# Covering an arginine-rich helix and its neighbouring strand with a nanobody

The surface this binder covers is part greasy, part positively charged. A helix offers leucines and arginines, and nearby strands add more hydrophobic side chains and an exposed backbone edge. The target is the acetolactate synthase small subunit from Gallaecimonas, possibly just one domain of it, and the binder is a nanobody.

Nobody has measured binding here: the structures and the verdicts below are all computed predictions.

Target sequence: MTESTLYITLRPAPAALERLLRLVRHRGFQLTQVQWHPQGVRLSVKHEHPLSHLTRQLEKLADVVSLTEEAV

Starting nanobody: EVQLVESGGGLVQPGGSLRLSCAASDYISDDSLTGWYRQAPGKGREFVAAIFRDGVEVYADSVKGRFTISRDNSKNTVYLQMNSLRAEDTAVYYCAATDLDDDLKAYWGQGTQVTVSS

In silico complex, binder last:
């Protein structure tokens, strides 16, 4: 099981954080750390599926401006 | 309809502590996120902290390390322990619960004032 960290820039919208977190949990990625700030979210997940399965879905959210994977 | 009731707000000196409570009148769902937003005068509403029913915690960067969120499922209650309070923490704190199993249906409390002032 791998742990990855994403930096996600979000549009300011009601429930943007909650929509993001629901998608992550529904795709079977285990949240381990979530840090919110006004421009977005830094989150860490444990996963067995490739991270691209999550990031492709996250990029489809209307709330998401950009997404960056933390380098190892 | 689920109602959320906040308590624990008040006036406190910088460096002090307060504990907020948010009691839900009934069970929401197995996958719900309950926590706190705050709004200072003239500013937008800002996320503070939340906790999933399974215990996963979410914090704003501005409060991590100073605030601790917890829950007592037997009482349908979520607590926010606020330590090392600063003037910038002054705001109305709103409890909010979101039902991830019901299209993000959201419930809000009435708000409780927290004022940090010497």
């Amino acid at each position: 099981m791998t742990e990855s960290t994403l930096y996600i820039t979000l549009r300011p919208a009601p429930a943007a954080l909650e929509r993001l977190l629901r998608l992550v949990r529904h795709r079977g990625f285990q949240l381990t750390q979530v840090q919110w700030h006004p421009q977005g979210v830094r989150l860490s997940v444990k996963h067995e599926h490739p991270l691209s399965h999550l990031t492709r879905q996250l990029e489809k959210l209307a709330d998401v401006v950009s997404l960056t994977e933390e380098a190892v | 309809e689920v109602q959320l009731v906040e308590s624990g707000g008040g006036l406190v000196q910088p460096g002090g502590s307060l504990r907020l409570s948010c009691a839900a009148s009934d069970y929401i769902s197995d996958d719900s996120l309950t926590g706190w937003y705050r709004q200072a005068p003239g500013k937008g509403r800002e996320f503070v902290a939340a906790i999933f029913r399974d215990g996963v915690e979410v914090y704003a960067d501005s409060v991590k390390g100073r605030f601790t969120i917890s829950r007592d499922n037997s009482k349908n209650t979520v607590y926010l322990q606020m330590n090392s309070l600063r003037a910038e923490d002054t705001a109305v704190y709103y409890c909010a619960a979101t039902d991830l199993d019901d299209d993000l249906k959201a419930y809000w409390g009435q708000g409780t004032q927290v004022t940090v002032s010497s």

Numbering is sequential along each chain, not an antibody scheme. On the target, the helix contributes Leu17, Glu18, Arg19, Leu21, Arg22 and Arg25; the strands contribute Leu31, Val34, Gln35, Trp36 and His37.

In the starting model, binder Asp31 (CDR1) and Asp54 (CDR2) form salt bridges with target Arg25, while Asp103 (CDR3) pairs with Arg22. Binder Phe52 (CDR2) sits against Leu21, Arg25 and Leu31. Binder Leu100 and Leu104 (CDR3) cover the helix, and framework residues Glu46, Phe47 and Ala60 rest on target Trp36.

Each round modifies the current best design, "the parent". A replacement is carried forward only if predicted binding improves on that parent.

## Round 1: Val56Asp and Asp103Asn

Logged: Val56Asp with Asp103Asn. Predicted affinity for the target: much worse, so the parent stays. Val56, in CDR2, makes only marginal contact with target Arg25 and Leu31. Asp103, in CDR3, holds a salt bridge with Arg22. With both replaced, the model finds no reliable docking. Asparagine has no charge to offer Arg22, which may contribute, but the pair can't be separated.

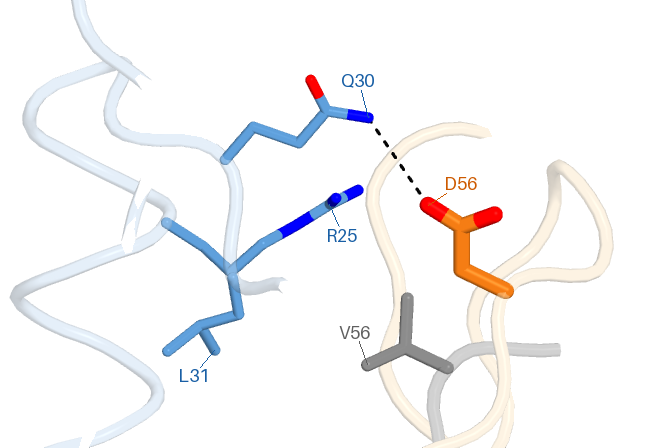
Val56Asp in close-up, with the old side chain gray, the new one orange, and target Arg25, Gln30 and Leu31 blue. Only one of the repeated predictions is pictured each time, with dashes for its possible hydrogen bonds; some don't hold up in repeat predictions, and the text doesn't count them.

## Round 2: Phe52Trp and Leu104Gln

The Phe52Trp and Leu104Gln change seems to hurt predicted binding badly, and the parent is kept. Phe52 lies against target Leu21, Arg25 and Leu31; Leu104, in CDR3, covers Glu18, Arg19 and Arg22. Neither new side chain gets a dependable placement. Tryptophan is bulkier than phenylalanine and glutamine is more polar than leucine, so either could be the problem.

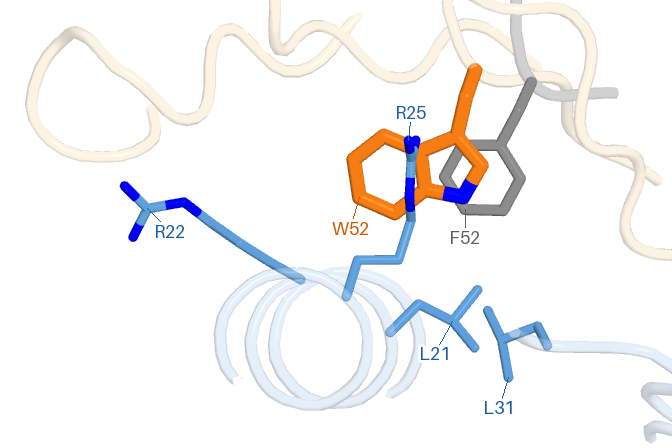
Phe52Trp in close-up, with target Leu21, Arg22, Arg25 and Leu31.

## Round 3: Tyr59Gly and Asp102Glu

On the matter of Tyr59Gly with Asp102Glu, predicted binding improves, and this double variant becomes the new parent. Tyr59, in CDR2, bonds backbone to backbone with target Val34 and Trp36, and Gly59 keeps both links. Residue 102, in CDR3, has no steady target contact before or after.

Elsewhere, Val56 now rests on Leu31, while Phe52 loses that leucine and Asp103 loses its salt bridge with Arg22. These shifts don't clearly explain the gain, and credit can't be divided between the two replacements.

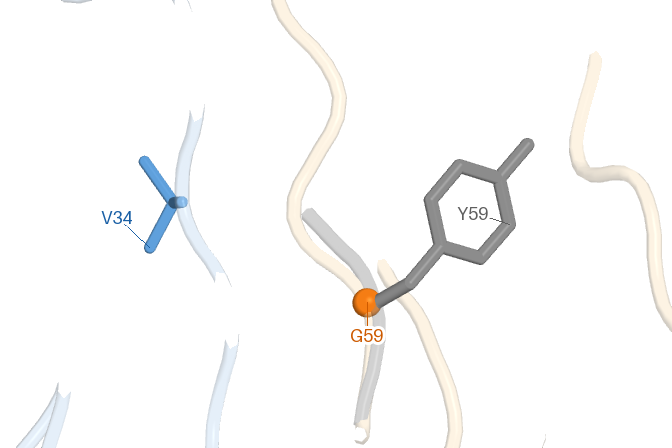
Tyr59Gly in close-up, with target Val34.

## Round 4: Asp31Phe

Logged: Asp31Phe. Predicted affinity for the target: far worse, so the parent is unchanged. Asp31, in CDR1, forms a salt bridge with target Arg25. Phenylalanine carries no charge to replace that pairing, a likely reason the model loses its grip on how the two proteins fit together.

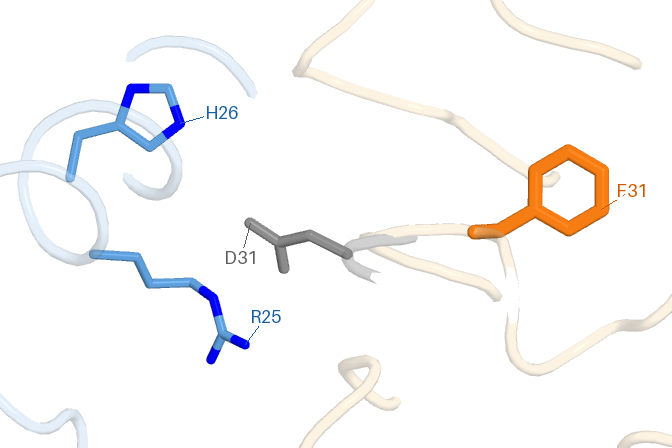
Asp31Phe laid onto the earlier design's pose, with target Arg25 and His26.

## Round 5: Phe52Arg

The Phe52Arg change seems to hurt predicted binding severely; the parent stands. In this parent, Phe52 covers target Leu21 and Arg25. Arginine swaps an uncharged aromatic ring for a positive charge beside another positive charge, so repulsion from Arg25 is a plausible cause. No trustworthy complex emerges.

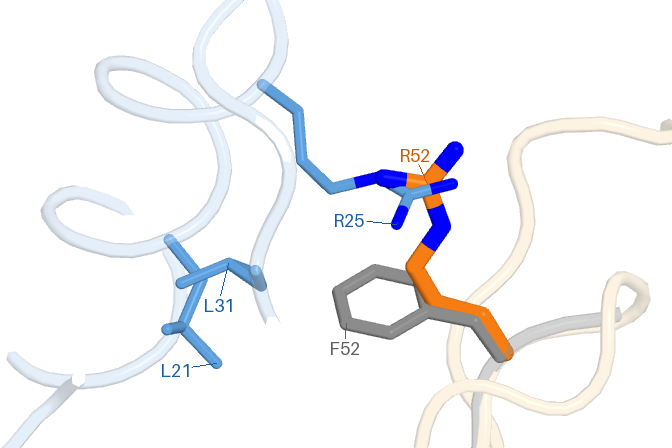
Phe52Arg laid onto the earlier design's pose, with target Leu21, Arg25 and Leu31.

## Round 6: Leu33Lys and Phe52Trp

On the matter of Leu33Lys with Phe52Trp, predicted binding suffers heavily, and neither replacement is kept. Leu33, in CDR1, only grazes target Glu18 and Leu21, whereas Phe52 has firmer contact with Leu21 and Arg25. The variant yields no clear docking. Lysine brings charge close to greasy Leu21, which may be unwelcome, but Phe52Trp changes at the same time.

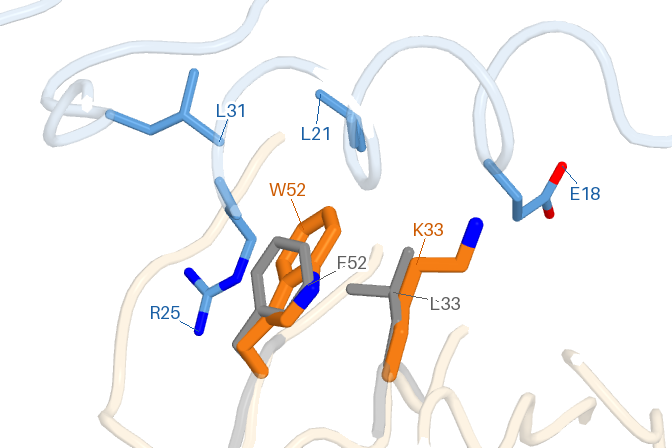
Leu33Lys and Phe52Trp laid onto the earlier design's pose, with target Glu18, Leu21, Arg25 and Leu31.

## Round 7: Phe52Pro

Logged: Phe52Pro. Predicted affinity for the target: far worse, and the parent holds. The phenylalanine contacts target Leu21 and Arg25 from CDR2. Proline is smaller and has no aromatic ring, so it probably can't cover the same surface. The model can't place the variant with any certainty.

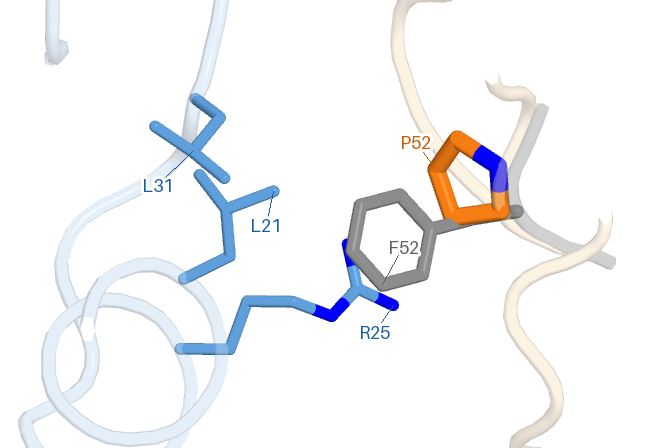
Phe52Pro laid onto the earlier design's pose, with target Leu21, Arg25 and Leu31.

## Round 8: Phe52Glu

The Phe52Glu change seems to hurt predicted binding by a wide margin, so the parent remains. On charge alone, glutamate might look attractive beside target Arg25. But Phe52 also covers Leu21, and a charged side chain is a poor substitute for that hydrophobic contact. This is the likeliest reading of why the docked arrangement becomes unreliable.

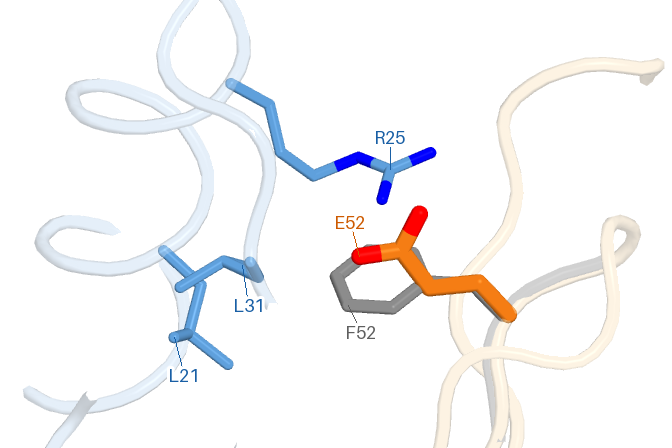
Phe52Glu laid onto the earlier design's pose, with target Leu21, Arg25 and Leu31.

## Round 9: Glu57Gly

On the matter of Glu57Gly, predicted binding suffers plainly, though not drastically, and the parent stays. Glu57, in CDR2, has only slight contact with target Val34, and so does Gly57. The variant even regains the salt bridge between binder Asp103 and target Arg22. The contacts therefore don't account for the result.

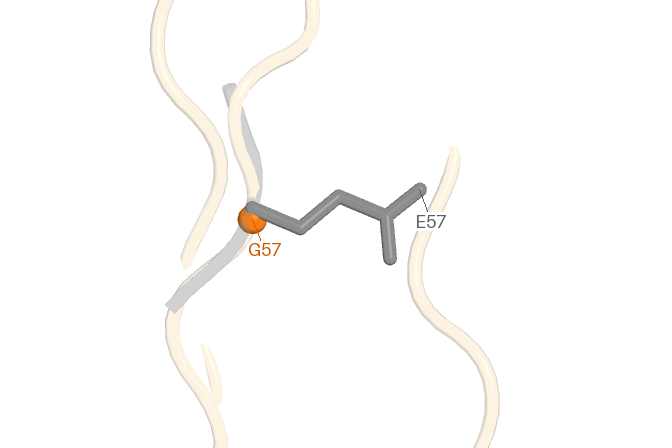
Glu57Gly in close-up, with no target residue close enough to be drawn.

## Round 10: Phe52Thr and Leu104Phe

Logged: Phe52Thr with Leu104Phe. Predicted affinity for the target: far worse, leaving the parent in place. Phe52 covers target Leu21 and Arg25, while Leu104 covers Glu18, Arg19 and Arg22. Threonine is smaller and more polar than phenylalanine, so lost hydrophobic cover at 52 is a reasonable suspect. The larger ring at 104 may matter too, and no firm pose survives to separate them.

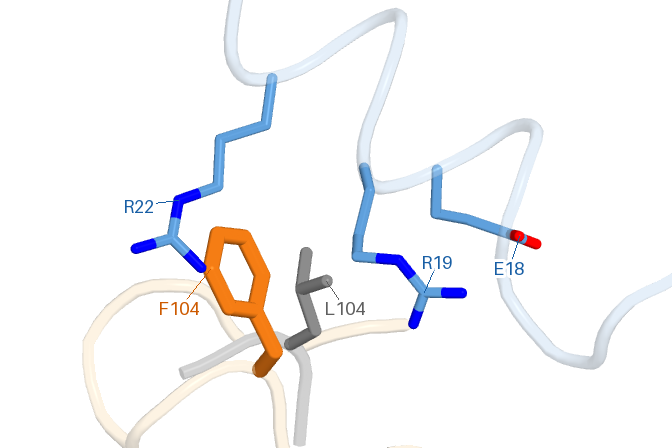
Leu104Phe laid onto the earlier design's pose, with target Glu18, Arg19 and Arg22.

## Round 11: Val56Ile and Gly59Glu

The Val56Ile and Gly59Glu change seems to do nothing to predicted binding, and the parent is retained. Ile56 rests on target Leu31 just as Val56 does, which suits one modest hydrophobic side chain replacing another. Glu59 preserves the backbone bonds to Val34 and Trp36. Those bonds don't depend on the side chain, so the flat result is unsurprising.

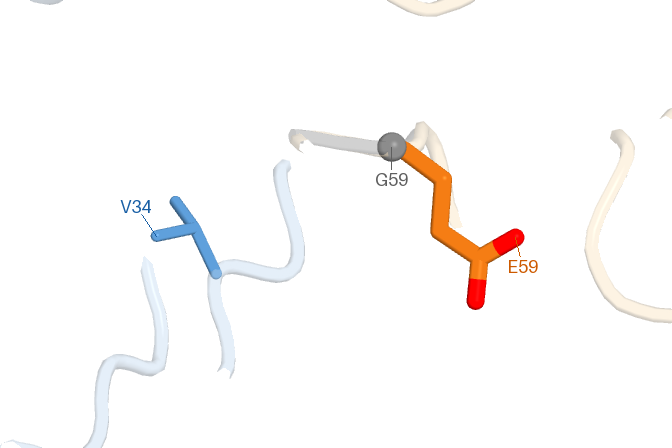
Gly59Glu in close-up, with target Val34.

## Round 12: Phe52Leu and Asp54Ser

On the matter of Phe52Leu with Asp54Ser, predicted binding suffers, though less than in the collapses above; the parent stays. Leu52 still touches target Arg25 but no longer Leu21. Ser54 has only faint contact with Arg25, where Asp54 made a salt bridge; serine has no charge to sustain one.

The interface also rearranges. Binder Leu33 gains Leu21, Val58 gains Leu17 and Leu100 gains Glu18, while Glu46 and Ala60 leave Trp36 and Gly59 loses its bond with Val34. The two replacements can't be judged separately.

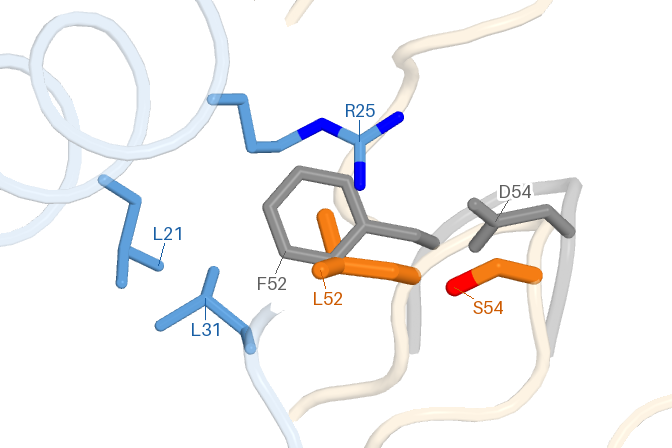
Phe52Leu and Asp54Ser in close-up, with target Leu21, Arg25 and Leu31.

## Round 13: Asp31Glu and Leu104Glu

Logged: Asp31Glu with Leu104Glu. Predicted affinity for the target: worse, so the parent is kept. Glu31 retains the salt bridge with target Arg25. At 104, contact shrinks from Glu18, Arg19 and Arg22 to Arg19 alone. A negative side chain near Glu18 may be part of the trouble, though the test doesn't isolate it.

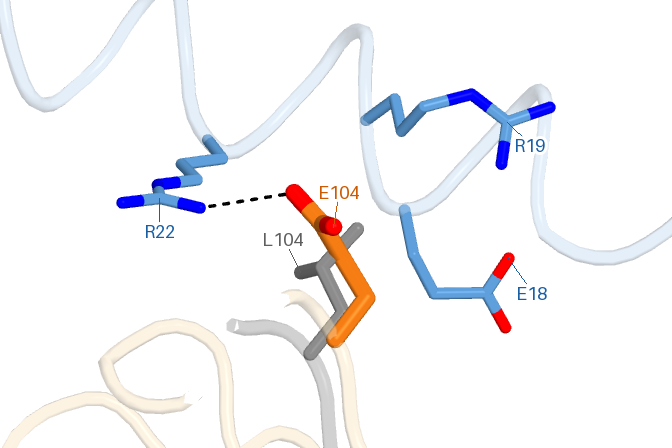
Leu104Glu in close-up, with target Glu18, Arg19 and Arg22.

## Round 14: Leu100Arg

The Leu100Arg change seems to hurt predicted binding greatly, and the parent stands. Leu100, in CDR3, rests on target Arg22. Putting arginine there sets like charge against like, which probably disfavors the contact. The modelled complex loses its definition.

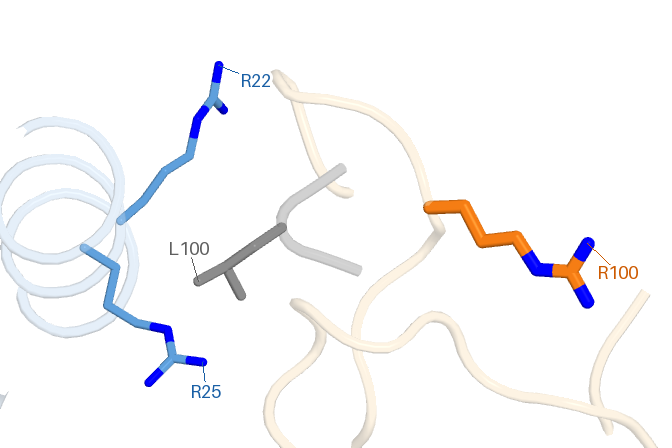
Leu100Arg laid onto the earlier design's pose, with target Arg22 and Arg25.

## Round 15: Asp31Val

On the matter of Asp31Val, predicted binding suffers sharply, and the parent is untouched. Valine is far smaller than the phenylalanine tried here earlier, but it is equally unable to form a salt bridge with target Arg25. Loss of negative charge is an explanation that fits both. Again, the docking can't be trusted.

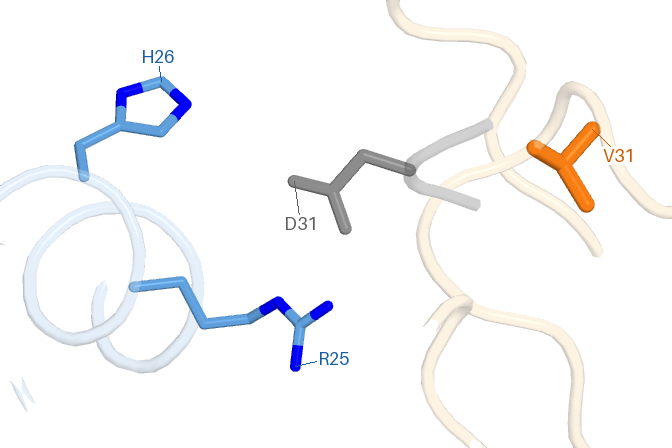
Asp31Val laid onto the earlier design's pose, with target Arg25 and His26.

## Round 16: Asp31Pro and Asp54Asn

Logged: Asp31Pro with Asp54Asn. Predicted affinity for the target: far worse, with the parent retained. Both aspartates form salt bridges with target Arg25, and both replacements are uncharged. Removing the two negative charges together plausibly leaves that arginine without a partner, though the share belonging to each is unknown. The model settles on no convincing complex.

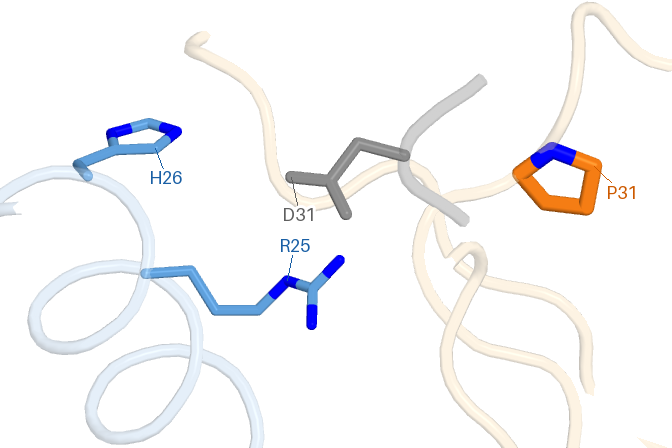
Asp31Pro laid onto the earlier design's pose, with target Arg25 and His26.

## Round 17: Leu100Arg and Leu104Tyr

The Leu100Arg and Leu104Tyr change seems to hurt predicted binding strongly, so the parent stays. Leu100 rests on target Arg22, and Leu104 spans Glu18, Arg19 and Arg22. Leu100Arg does comparable damage alone, so like-charge repulsion could suffice here. The effect of Leu104Tyr remains hidden, since the variant has no dependable pose.

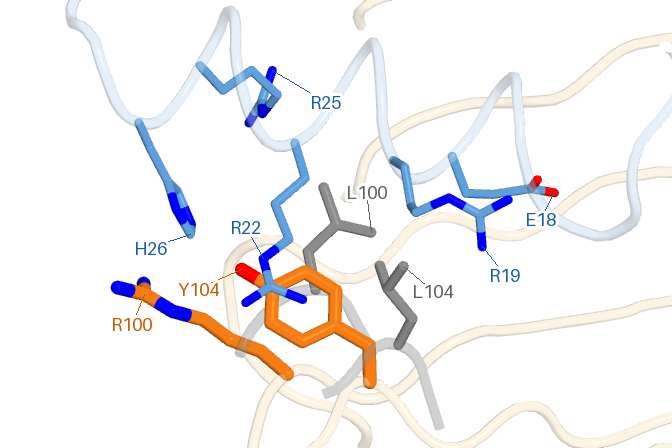
Leu100Arg and Leu104Tyr laid onto the earlier design's pose, with target Glu18, Arg19, Arg22, Arg25 and His26.

## Round 18: Thr98Phe

On the matter of Thr98Phe, predicted binding improves, and the variant becomes the parent. Thr98, in CDR3, rests on target Glu18, and Phe98 contacts the same residue. Phenylalanine's larger surface may cover the helix better there. As the only replacement in the round, it earns the credit.

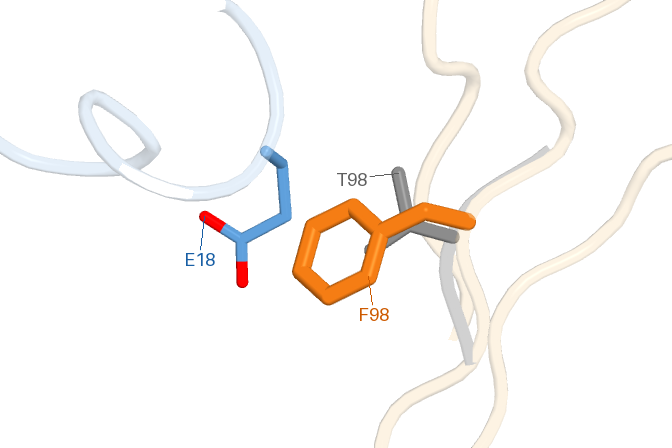
Thr98Phe in close-up, with target Glu18.

## The best design

The best design is the last parent, carrying Tyr59Gly, Asp102Glu and Thr98Phe. It is predicted to bind far better than the starting nanobody.

Final nanobody: EVQLVESGGGLVQPGGSLRLSCAASDYISDDSLTGWYRQAPGKGREFVAAIFRDGVEVGADSVKGRFTISRDNSKNTVYLQMNSLRAEDTAVYYCAAFDLDEDLKAYWGQGTQVTVSS

Its modelled interface is well defined. Asp31 and Asp54 both pair with target Arg25, Phe52 covers Leu21, Arg25 and Leu31, and Phe98 joins Leu104 on Glu18. The original Asp103 salt bridge with Arg22 is absent, so the predicted gain doesn't rely on it.

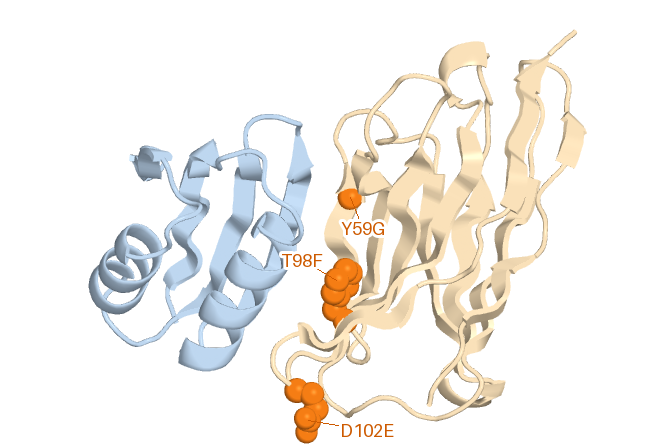
The whole final complex, target pale blue and binder pale orange, with the side chains that differ from the start as orange spheres.

## What this target wants from a binder

The predictions favor negative charge facing target Arg25. Aspartate at binder position 31 is the best-supported choice: phenylalanine and valine each fail there alone. Glutamate keeps the salt bridge, but was tried only alongside Leu104Glu. Asp54 appears useful for the same reason, though it was never tested alone.

They also favor phenylalanine at 52, against Leu21, Arg25 and Leu31. Arginine, proline and glutamate each do badly there alone; tryptophan, threonine and leucine appear only in losing pairs. Hydrophobic character alone may not be enough.

Along the helix, the predictions favor phenylalanine at 98 and an uncharged, greasy residue at 100, where arginine should be avoided. Leucine at 104 is the safest choice, but every alternative there came with a second replacement.

At 59, the backbone bonds to the strand matter more than the side chain: glycine and glutamate both keep them. A small hydrophobic residue at 56 suits Leu31. Glu57 is worth keeping, even though its contacts don't say why.